Engineer: The target is 7,8-dihydroneopterin aldolase from a Thermoleophilia bacterium: MSAGATPAGLMHPATIRLDGLNVYAHHGMVAEERSLGQRFEFDVEVDLPDCVACRTDDAADAVAYEAIAAVVVEVATNFRFSLMEALADAVCMELLAEFPVSRVRIAVSKTAPSIPHSVARATVVLERTRDHL

The starting design is an 80-residue minibinder: SRADRGGGEVITLEEIQAIIDQVQELFRESPVFDLEDRQEFQEASEAVLENPDSMGAYMAFRRVNRRLLRKYRRELAAQQ

The two are predicted to dock like this:
């Protein structure tokens, strides 16, 4: 229903995506993962309920994708998680808390997973909204 | 969370204290910060120092820090 009560009548939604954000970190349960670390790849999508910068062309009104990346890197490098699910959840929740976004979808991948089979990458995909806060 | 307890130390108390000292210097040098800003920062600082392994406390502290830095940058831009 898109009647006028749906987020103020002049709202212009937008989506920001960051694909292939690579972070070297030490998440995992296996001792070598914790000590040696590995490369993780983040694909991040956030929804803006209203893209103010779309109208103003003013950086002060924007959700900067550099700022999004910085939060992802801060969570990924300042904490160590045993499970990729926990890492992904933490990143989603922090992005929701930091930015005026309504939805965050994230894919977190190990690009060289430590498992006994030939697997090119292992990925966890999560989506969170403010209802999850 | 389990992640906070299961992971080794990634950030130290010394690093947290260094951030606190830097913000306190900004408080001394800039009139843009009001009493509510200072109180919010003090409360977040106390929480993270009391529970340095808590991801929740640390990230809340960092959110406050980022907000204060944005406010400071706006003041600097306005002076030009």
């Amino acid at each position: 229903m898109s009647a006028g009560a749906t987020p103020a009548g002049l709202m212009h939604p937008a989506t920001i995506r960051l694909d292939g954000l690579n972070v070297y970190a030490h998440h995992g349960m296996v001792a070598e993962e914790r000590s040696l670390g590995q490369r993780f790849e983040f694909d991040v999508e956030v929804d803006l309920p209203d893209c103010v910068a779309c109208r103003t062309d003013d950086a002060a009104d924007a959700v900067a994708y550099e700022a999004i990346a910085a939060v992802v890197v801060e969570v990924a490098t300042n904490f160590r998680f045993s499970l990729m699910e926990a890492l992904a959840d933490a990143v989603c929740m922090e992005l929701l808390a930091e930015f005026p976004v309504s939805r965050v979808r994230i894919a977190v991948s190990k690009t060289a997973p430590s498992i006994p089979h030939s697997v090119a990458r292992a990925t966890v995909v999560l989506e969170r909204t403010r209802d999850h806060l | 969370s389990r992640a906070d307890r299961g992971g080794g130390e990634v950030i130290t108390l010394e690093e947290i204290q260094a951030i606190i000292d830097q913000v306190q210097e900004l408080f001394r040098e800039s009139p843009v910060f009001d009493l509510e800003d200072r109180q919010e920062f003090q409360e977040a600082s106390e929480a993270v120092l009391e529970n340095p392994d808590s991801m929740g406390a640390y990230m809340a502290f960092r959110r406050v820090n980022r907000r204060l830095l944005r406010k400071y940058r706006r003041e600097l831009a306005a002076q030009q």

Where do they meet?

Analyst: Mostly along binder helix 3. Its M55, Y58 and M59 gather around F79, in a target loop that continues through R80 and F81. Its R62, R63, R66 and R70 face an acidic patch formed by the target's helical residues E74, E94 and E98. Structures and outcomes alike come from a model's predictions, with nothing measured in a lab.

Engineer: What does G7S+M55A do to the starting design, our baseline?

Analyst: It comes out behind in the prediction, with no reliable placement. Binder G7 only grazes target R80, whereas M55 rests against target F79, F81 and A90. Alanine probably leaves that hydrophobic patch underfilled, though the two substitutions aren't separated.

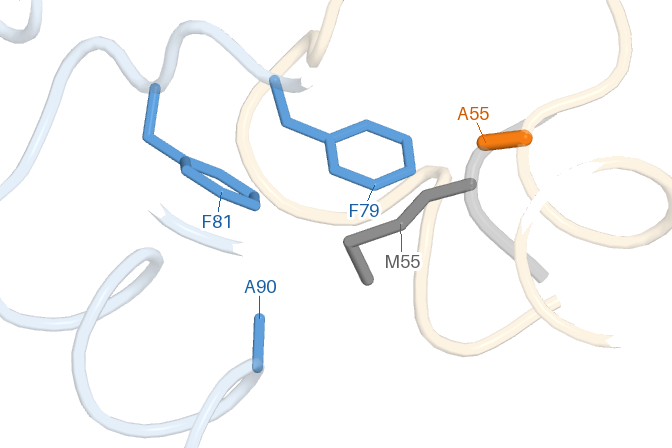
M55A beside target F79, F81 and A90, with the old side chain gray, the new one orange and target residues blue. Each close-up shows one of several predicted models, with close polar atoms joined by dashes; the text goes by what most predictions agree on, which may be fewer bonds.

Engineer: And S54I+R63T?

Analyst: Predicted binding is weaker, and the binder's position becomes uncertain. Its loop residue S54 has no stable contact, but R63 forms a salt bridge with target E94 and lies against A97 and E98. Threonine lacks both the charge and the reach, which may explain the loss.

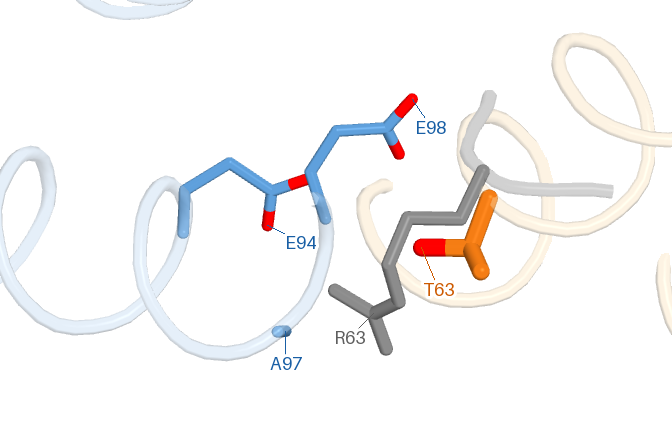
R63T overlaid on the baseline pose, near target E94, A97 and E98.

Engineer: How about M55H+R62V?

Analyst: The pair is predicted to diminish binding, and no dependable complex emerges. Histidine brings a polar ring to the hydrophobic patch at target F79 and F81, while valine cannot keep R62's salt bridge to target E74. This candidate alone can't say which matters.

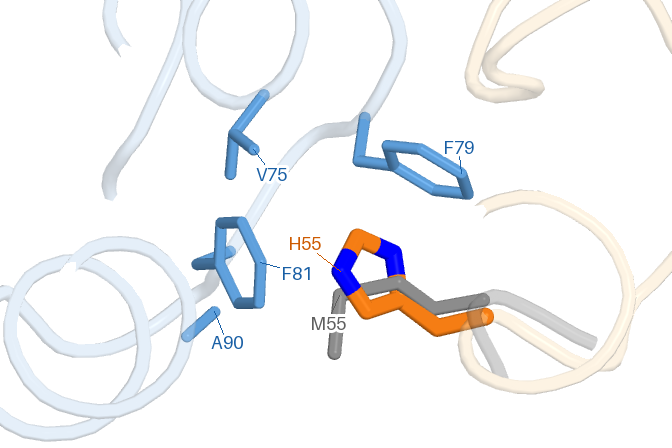
M55H overlaid on the baseline pose, with target V75, F79, F81 and A90.

Engineer: What about D4E+V10Q, in the binder's N-terminal loop?

Analyst: They are predicted to be tolerated, without a gain, so the baseline stays. Glutamine gives up valine's packing on target F79, and position 4 goes from no lasting contact to brushing target R80. Binder R5 now meets F79, possibly compensating.

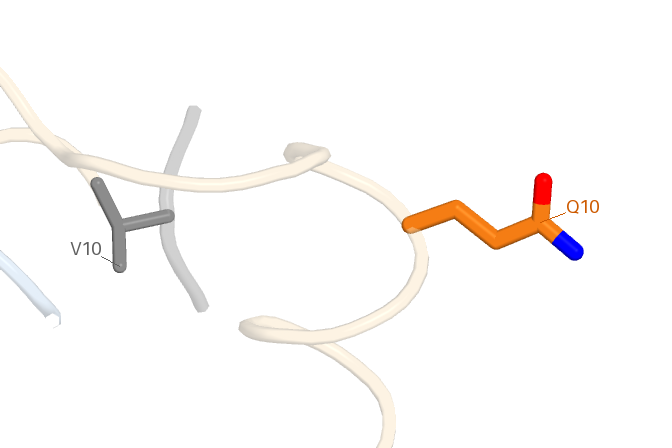
V10Q, with the old binder overlaid on the new pose.

Engineer: What happens with R63Q+R66Q+R70I?

Analyst: This candidate is predicted to be damaging. In the baseline, binder R63 pairs with target E94, R70 with E98, and R66 with both of those and E74. The new contacts can't be trusted, but neutral side chains cannot form salt bridges, so lost charge complementarity is a likely cause.

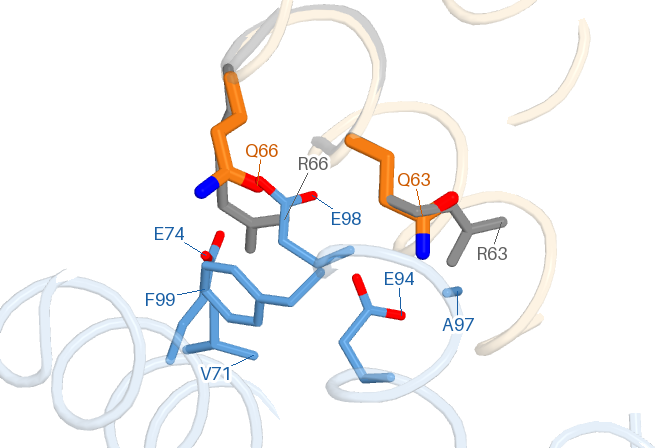
R66Q and R63Q overlaid on the baseline pose, near target E74, E94 and E98.

Engineer: And D4N+M59P?

Analyst: It falls behind in the prediction and finds no convincing pose. Binder D4 has no regular partner, while M59 sits against target V75, F79 and E94. Proline removes that long side chain and a backbone hydrogen-bond donor, so it may also distort helix 3.

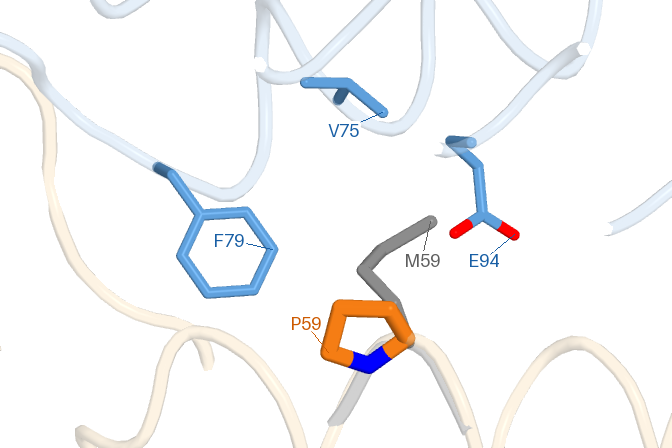
M59P overlaid on the baseline pose, with target V75, F79 and E94.

Engineer: How does A3S+R62N+R63I fare?

Analyst: Predicted binding weakens, leaving the arrangement unresolved. Binder A3 merely skims target R80, but the arginines form salt bridges with target E74 and E94. Neither asparagine nor isoleucine can replace those, though the two losses needn't matter equally.

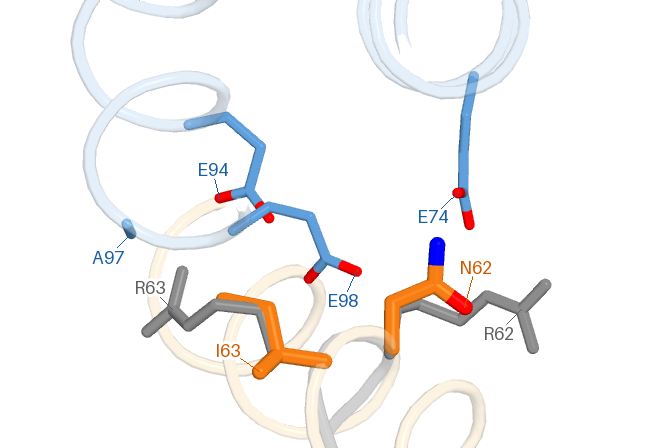
R63I and R62N overlaid on the baseline pose, near target E74, E94, A97 and E98.

Engineer: What about G7A+M55F+M59F?

Analyst: It is predicted to boost binding and becomes the baseline. Both phenylalanines keep the methionines' partners, with F55 adding target V75 and F59 adding target E74. Position 7 goes from grazing target R80 to a backbone hydrogen bond with it. Binder Y58 and R66 also gain packing on target E74 and E98, respectively. Broad, rigid rings plausibly fill this surface better, but the credit belongs to the set.

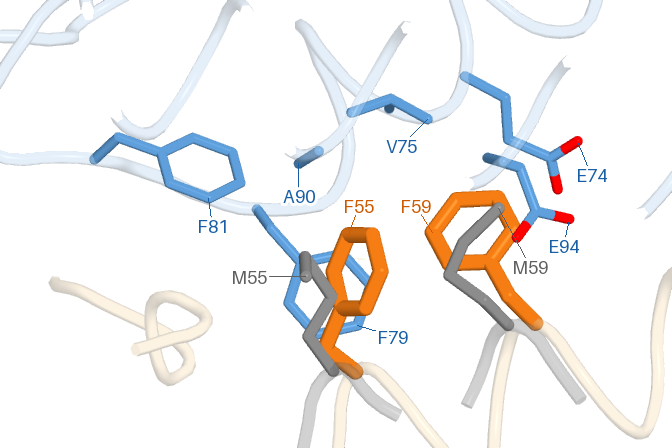
M59F and M55F among target E74, V75, F79, F81, A90 and E94.

Engineer: From there, what does D4N+R63L+R70H do?

Analyst: It comes out far behind in the prediction, without a credible pose. Binder D4 has no steady contact to lose, but R63 and R70 pair with target E94 and E98. Leucine is uncharged and histidine mostly so, which probably leaves the acidic patch poorly matched.

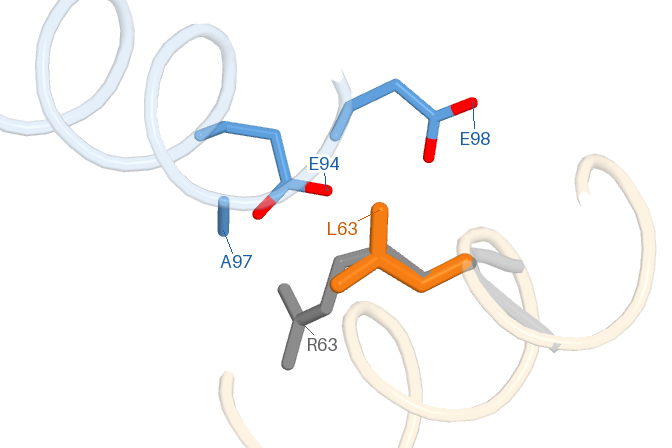
R63L overlaid on the baseline pose, beside target E94, A97 and E98.

Engineer: And E9D+F59M?

Analyst: Predicted binding is weaker. Binder E9 only brushes target T77 and R80, whereas aspartate packs against T77 and hydrogen-bonds to target H26. Methionine keeps target V75 and E94 but loses the ring's contacts with E74 and F79. That fits a preference for phenylalanine at 59, although aspartate could contribute.

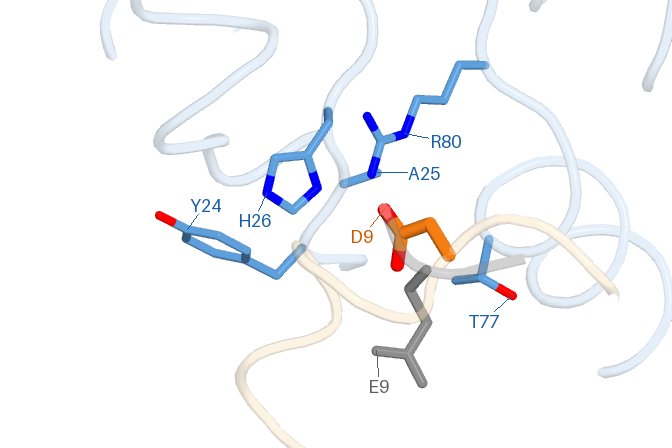
E9D near target H26, T77 and R80.

Engineer: What comes of I11R+F55M?

Analyst: The pair is predicted to be damaging, and the binder can't be placed with confidence. In the baseline, its loop residue I11 leans on target N78, and F55 covers target V75, F79, F81 and A90. Adding a charge at 11, removing the ring at 55, or both could disturb that packing.

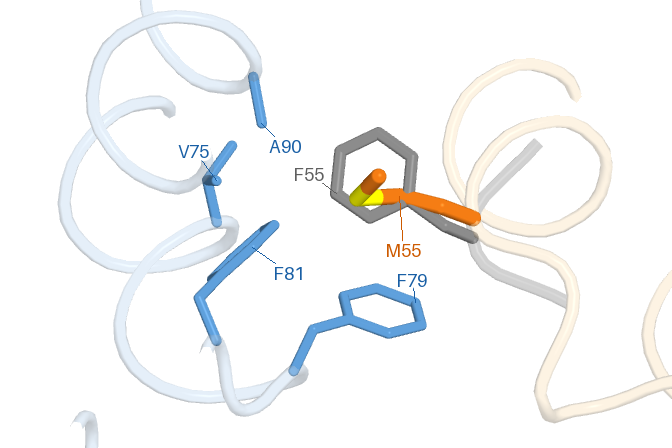
F55M with target V75, F79, F81 and A90.

Engineer: How about R5Y+E9P?

Analyst: This candidate comes out far ahead in the prediction and is the new baseline. Where R5 has no settled contact, tyrosine lies against target F81, A86, D89 and A90 and hydrogen-bonds to D89. Proline trades E9's faint contacts for packing on target F79. Binder A7 now meets F79 and F81, and G8 forms a backbone-to-backbone hydrogen bond with target R80, although Y58 and R63 lose some packing. Tyrosine may anchor the loop while proline stiffens it.

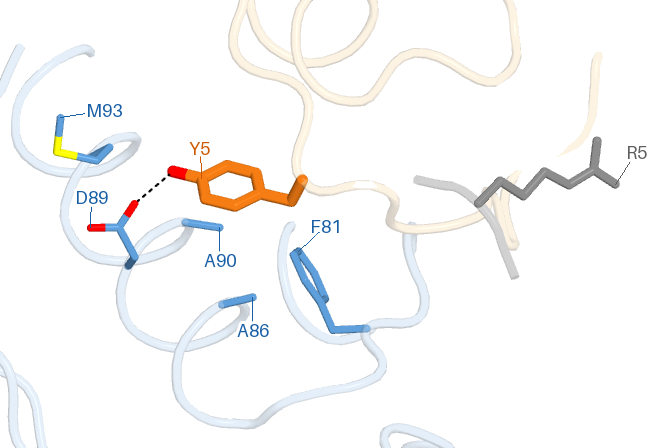
R5Y near target F81, A86, D89 and A90, with the old binder overlaid on the new pose.

Engineer: What does S1G+R2L+G6P do?

Analyst: Predicted binding is about the same, so the baseline holds. None of the original residues engages the target steadily. Leucine reaches target M93, A97 and L133, glycine grazes L133, and proline stays free. The added hydrophobic contact brings no evident benefit, and the contacts don't explain why.

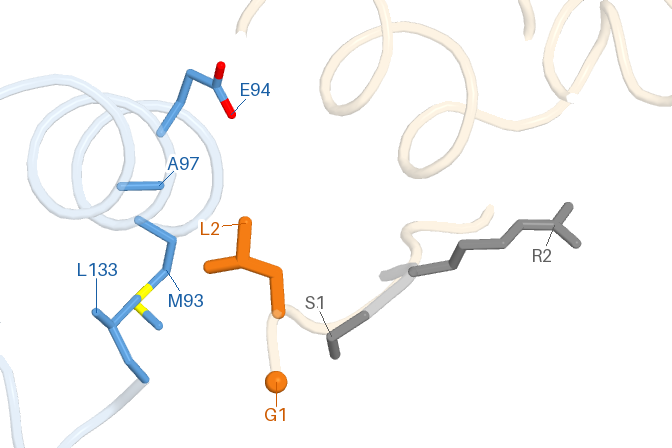
R2L and S1G near target M93, A97 and L133, with the old binder overlaid on the new pose.

Engineer: And G6P+G8E?

Analyst: Predicted binding is stronger, and both substitutions join the baseline. Glutamate keeps glycine's backbone hydrogen bond to target R80 and adds salt bridges to target R34 and R80, while binder Y5 loses touch with target A86. Position 6 has no stable contact before or after. The new charge pairing is the likelier explanation, though G8E isn't seen alone.

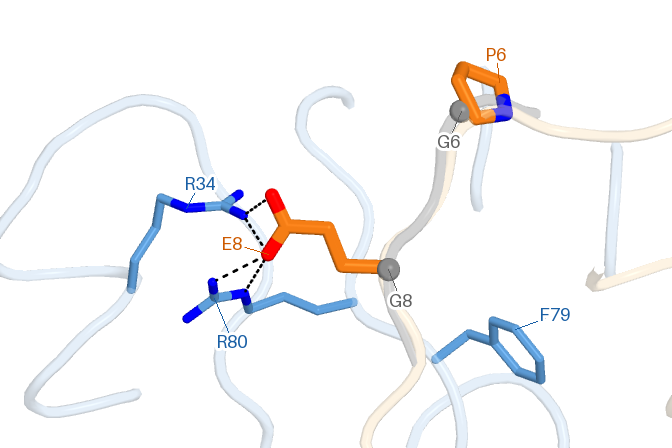
G8E and G6P with target R34, F79 and R80.

Engineer: What about P31D+A57L+F59R?

Analyst: The set is predicted to diminish binding. Binder positions 31 and 57 remain off the interface. Arginine at 59 forms salt bridges with target E74 and E94 but loses the ring's packing on F79, and binder R66 loses its bridge to E94. The extra arginine may compete for an acid already paired, while sacrificing aromatic contact.

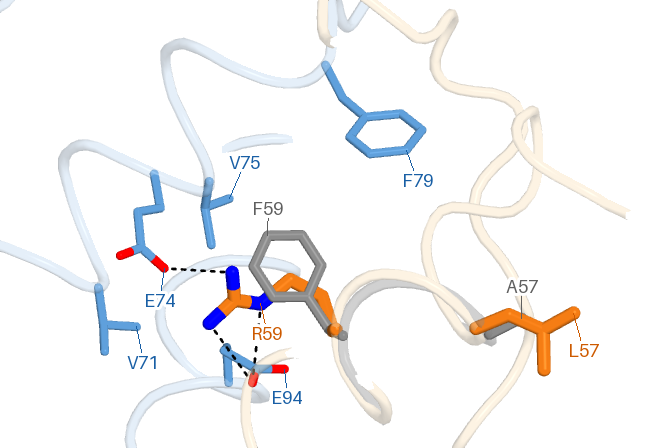
F59R and A57L with target E74, V75, F79 and E94.

Engineer: How does R2L+A3P+E50A compare?

Analyst: It comes out level in the prediction and isn't kept. Binder positions 2 and 3, previously unengaged, both reach target M93, with leucine also meeting A97 and L133. Position 50, on binder helix 2, has no consistent contact either way. Packing at this edge seems to add little.

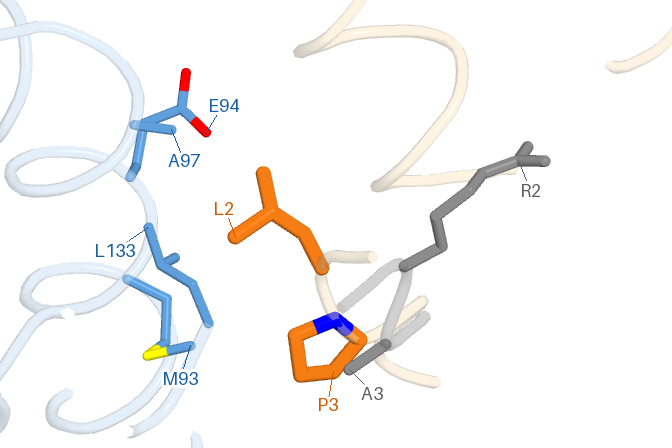
R2L and A3P beside target M93, A97 and L133.

Engineer: And R2L+R62A?

Analyst: The pair is predicted to be tolerated, leaving the baseline in place. Leucine again finds target M93, A97 and L133. Alanine loses R62's salt bridge and packing with target E74, scarcely reaching it. Either leucine offsets that loss or the bridge is dispensable.

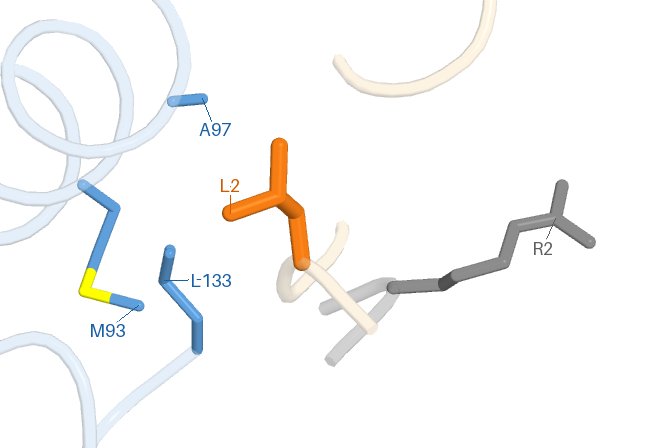
R2L with target M93, A97 and L133.

Engineer: What about N51A+R62A?

Analyst: Predicted binding is essentially unchanged, so the baseline stays. Binder loop position 51 has no steady partner as either residue, and alanine at 62 again gives up the bridge to target E74. With no leucine to compensate, R62 looks dispensable here, perhaps because binder R66 also pairs with E74.

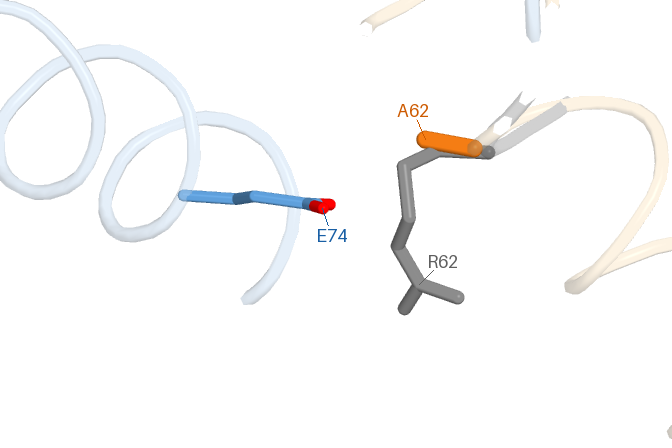
R62A beside target E74.

Engineer: And S54I+R63I?

Analyst: Predicted binding is far weaker. Binder position 54 just grazes target F79 before and after. Isoleucine at 63 keeps target A97 but loses the packing and salt bridge with E94. Binder R66 loses its E94 bridge too, and a new one from binder R2 doesn't rescue the candidate. This suggests that E94 needs its helix 3 partners, though S54I may share the blame.

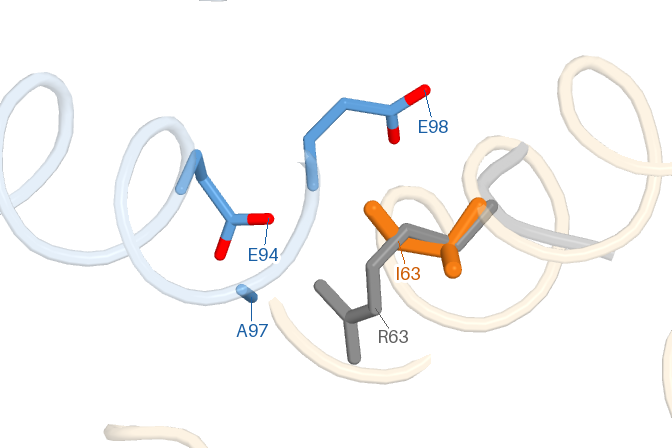
R63I with target E94, A97 and E98.

Engineer: Which design is best overall?

Analyst: The one carrying R5Y+G6P+G7A+G8E+E9P+M55F+M59F. It comes out far ahead of the start in the prediction, with a confidently modelled interface.

Its sequence is: SRADYPAEPVITLEEIQAIIDQVQELFRESPVFDLEDRQEFQEASEAVLENPDSFGAYFAFRRVNRRLLRKYRRELAAQQ

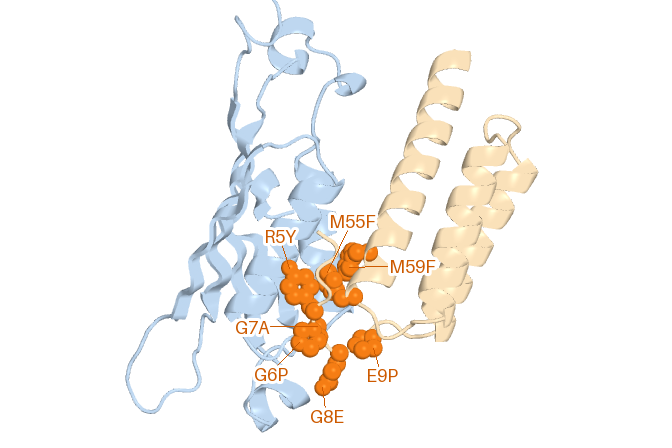
The final complex, with the target pale blue, the binder pale orange and side chains that differ from the start as orange spheres.

Engineer: So what does this target want from a binder?

Analyst: The predictions favor three features, inferred from substitutions made in combination. One is aromatic packing around target F79, with phenylalanines at binder 55 and 59 that also cover V75. Binder Y58, never varied, sits alongside and hydrogen-bonds to target N78.

Another is positive charge facing target E74, E94 and E98, supplied by binder R63, R66 and R70. The case is strongest for R63, since every candidate replacing it falls behind, whereas R62 can become alanine in the final design.

The third is an N-terminal loop fitted against the target: tyrosine at 5 for target F81 and D89, alanine at 7 and proline at 9 for F79, and glutamate at 8 for R34 and R80. Binder V10 and I11 add backbone hydrogen bonds to target N78.

The predictions argue against small or polar residues at 55, proline or arginine at 59, a return to methionine at either, and neutral replacements at 63. Extra hydrophobic contact near target M93 and L133 is tolerated but brings no predicted gain.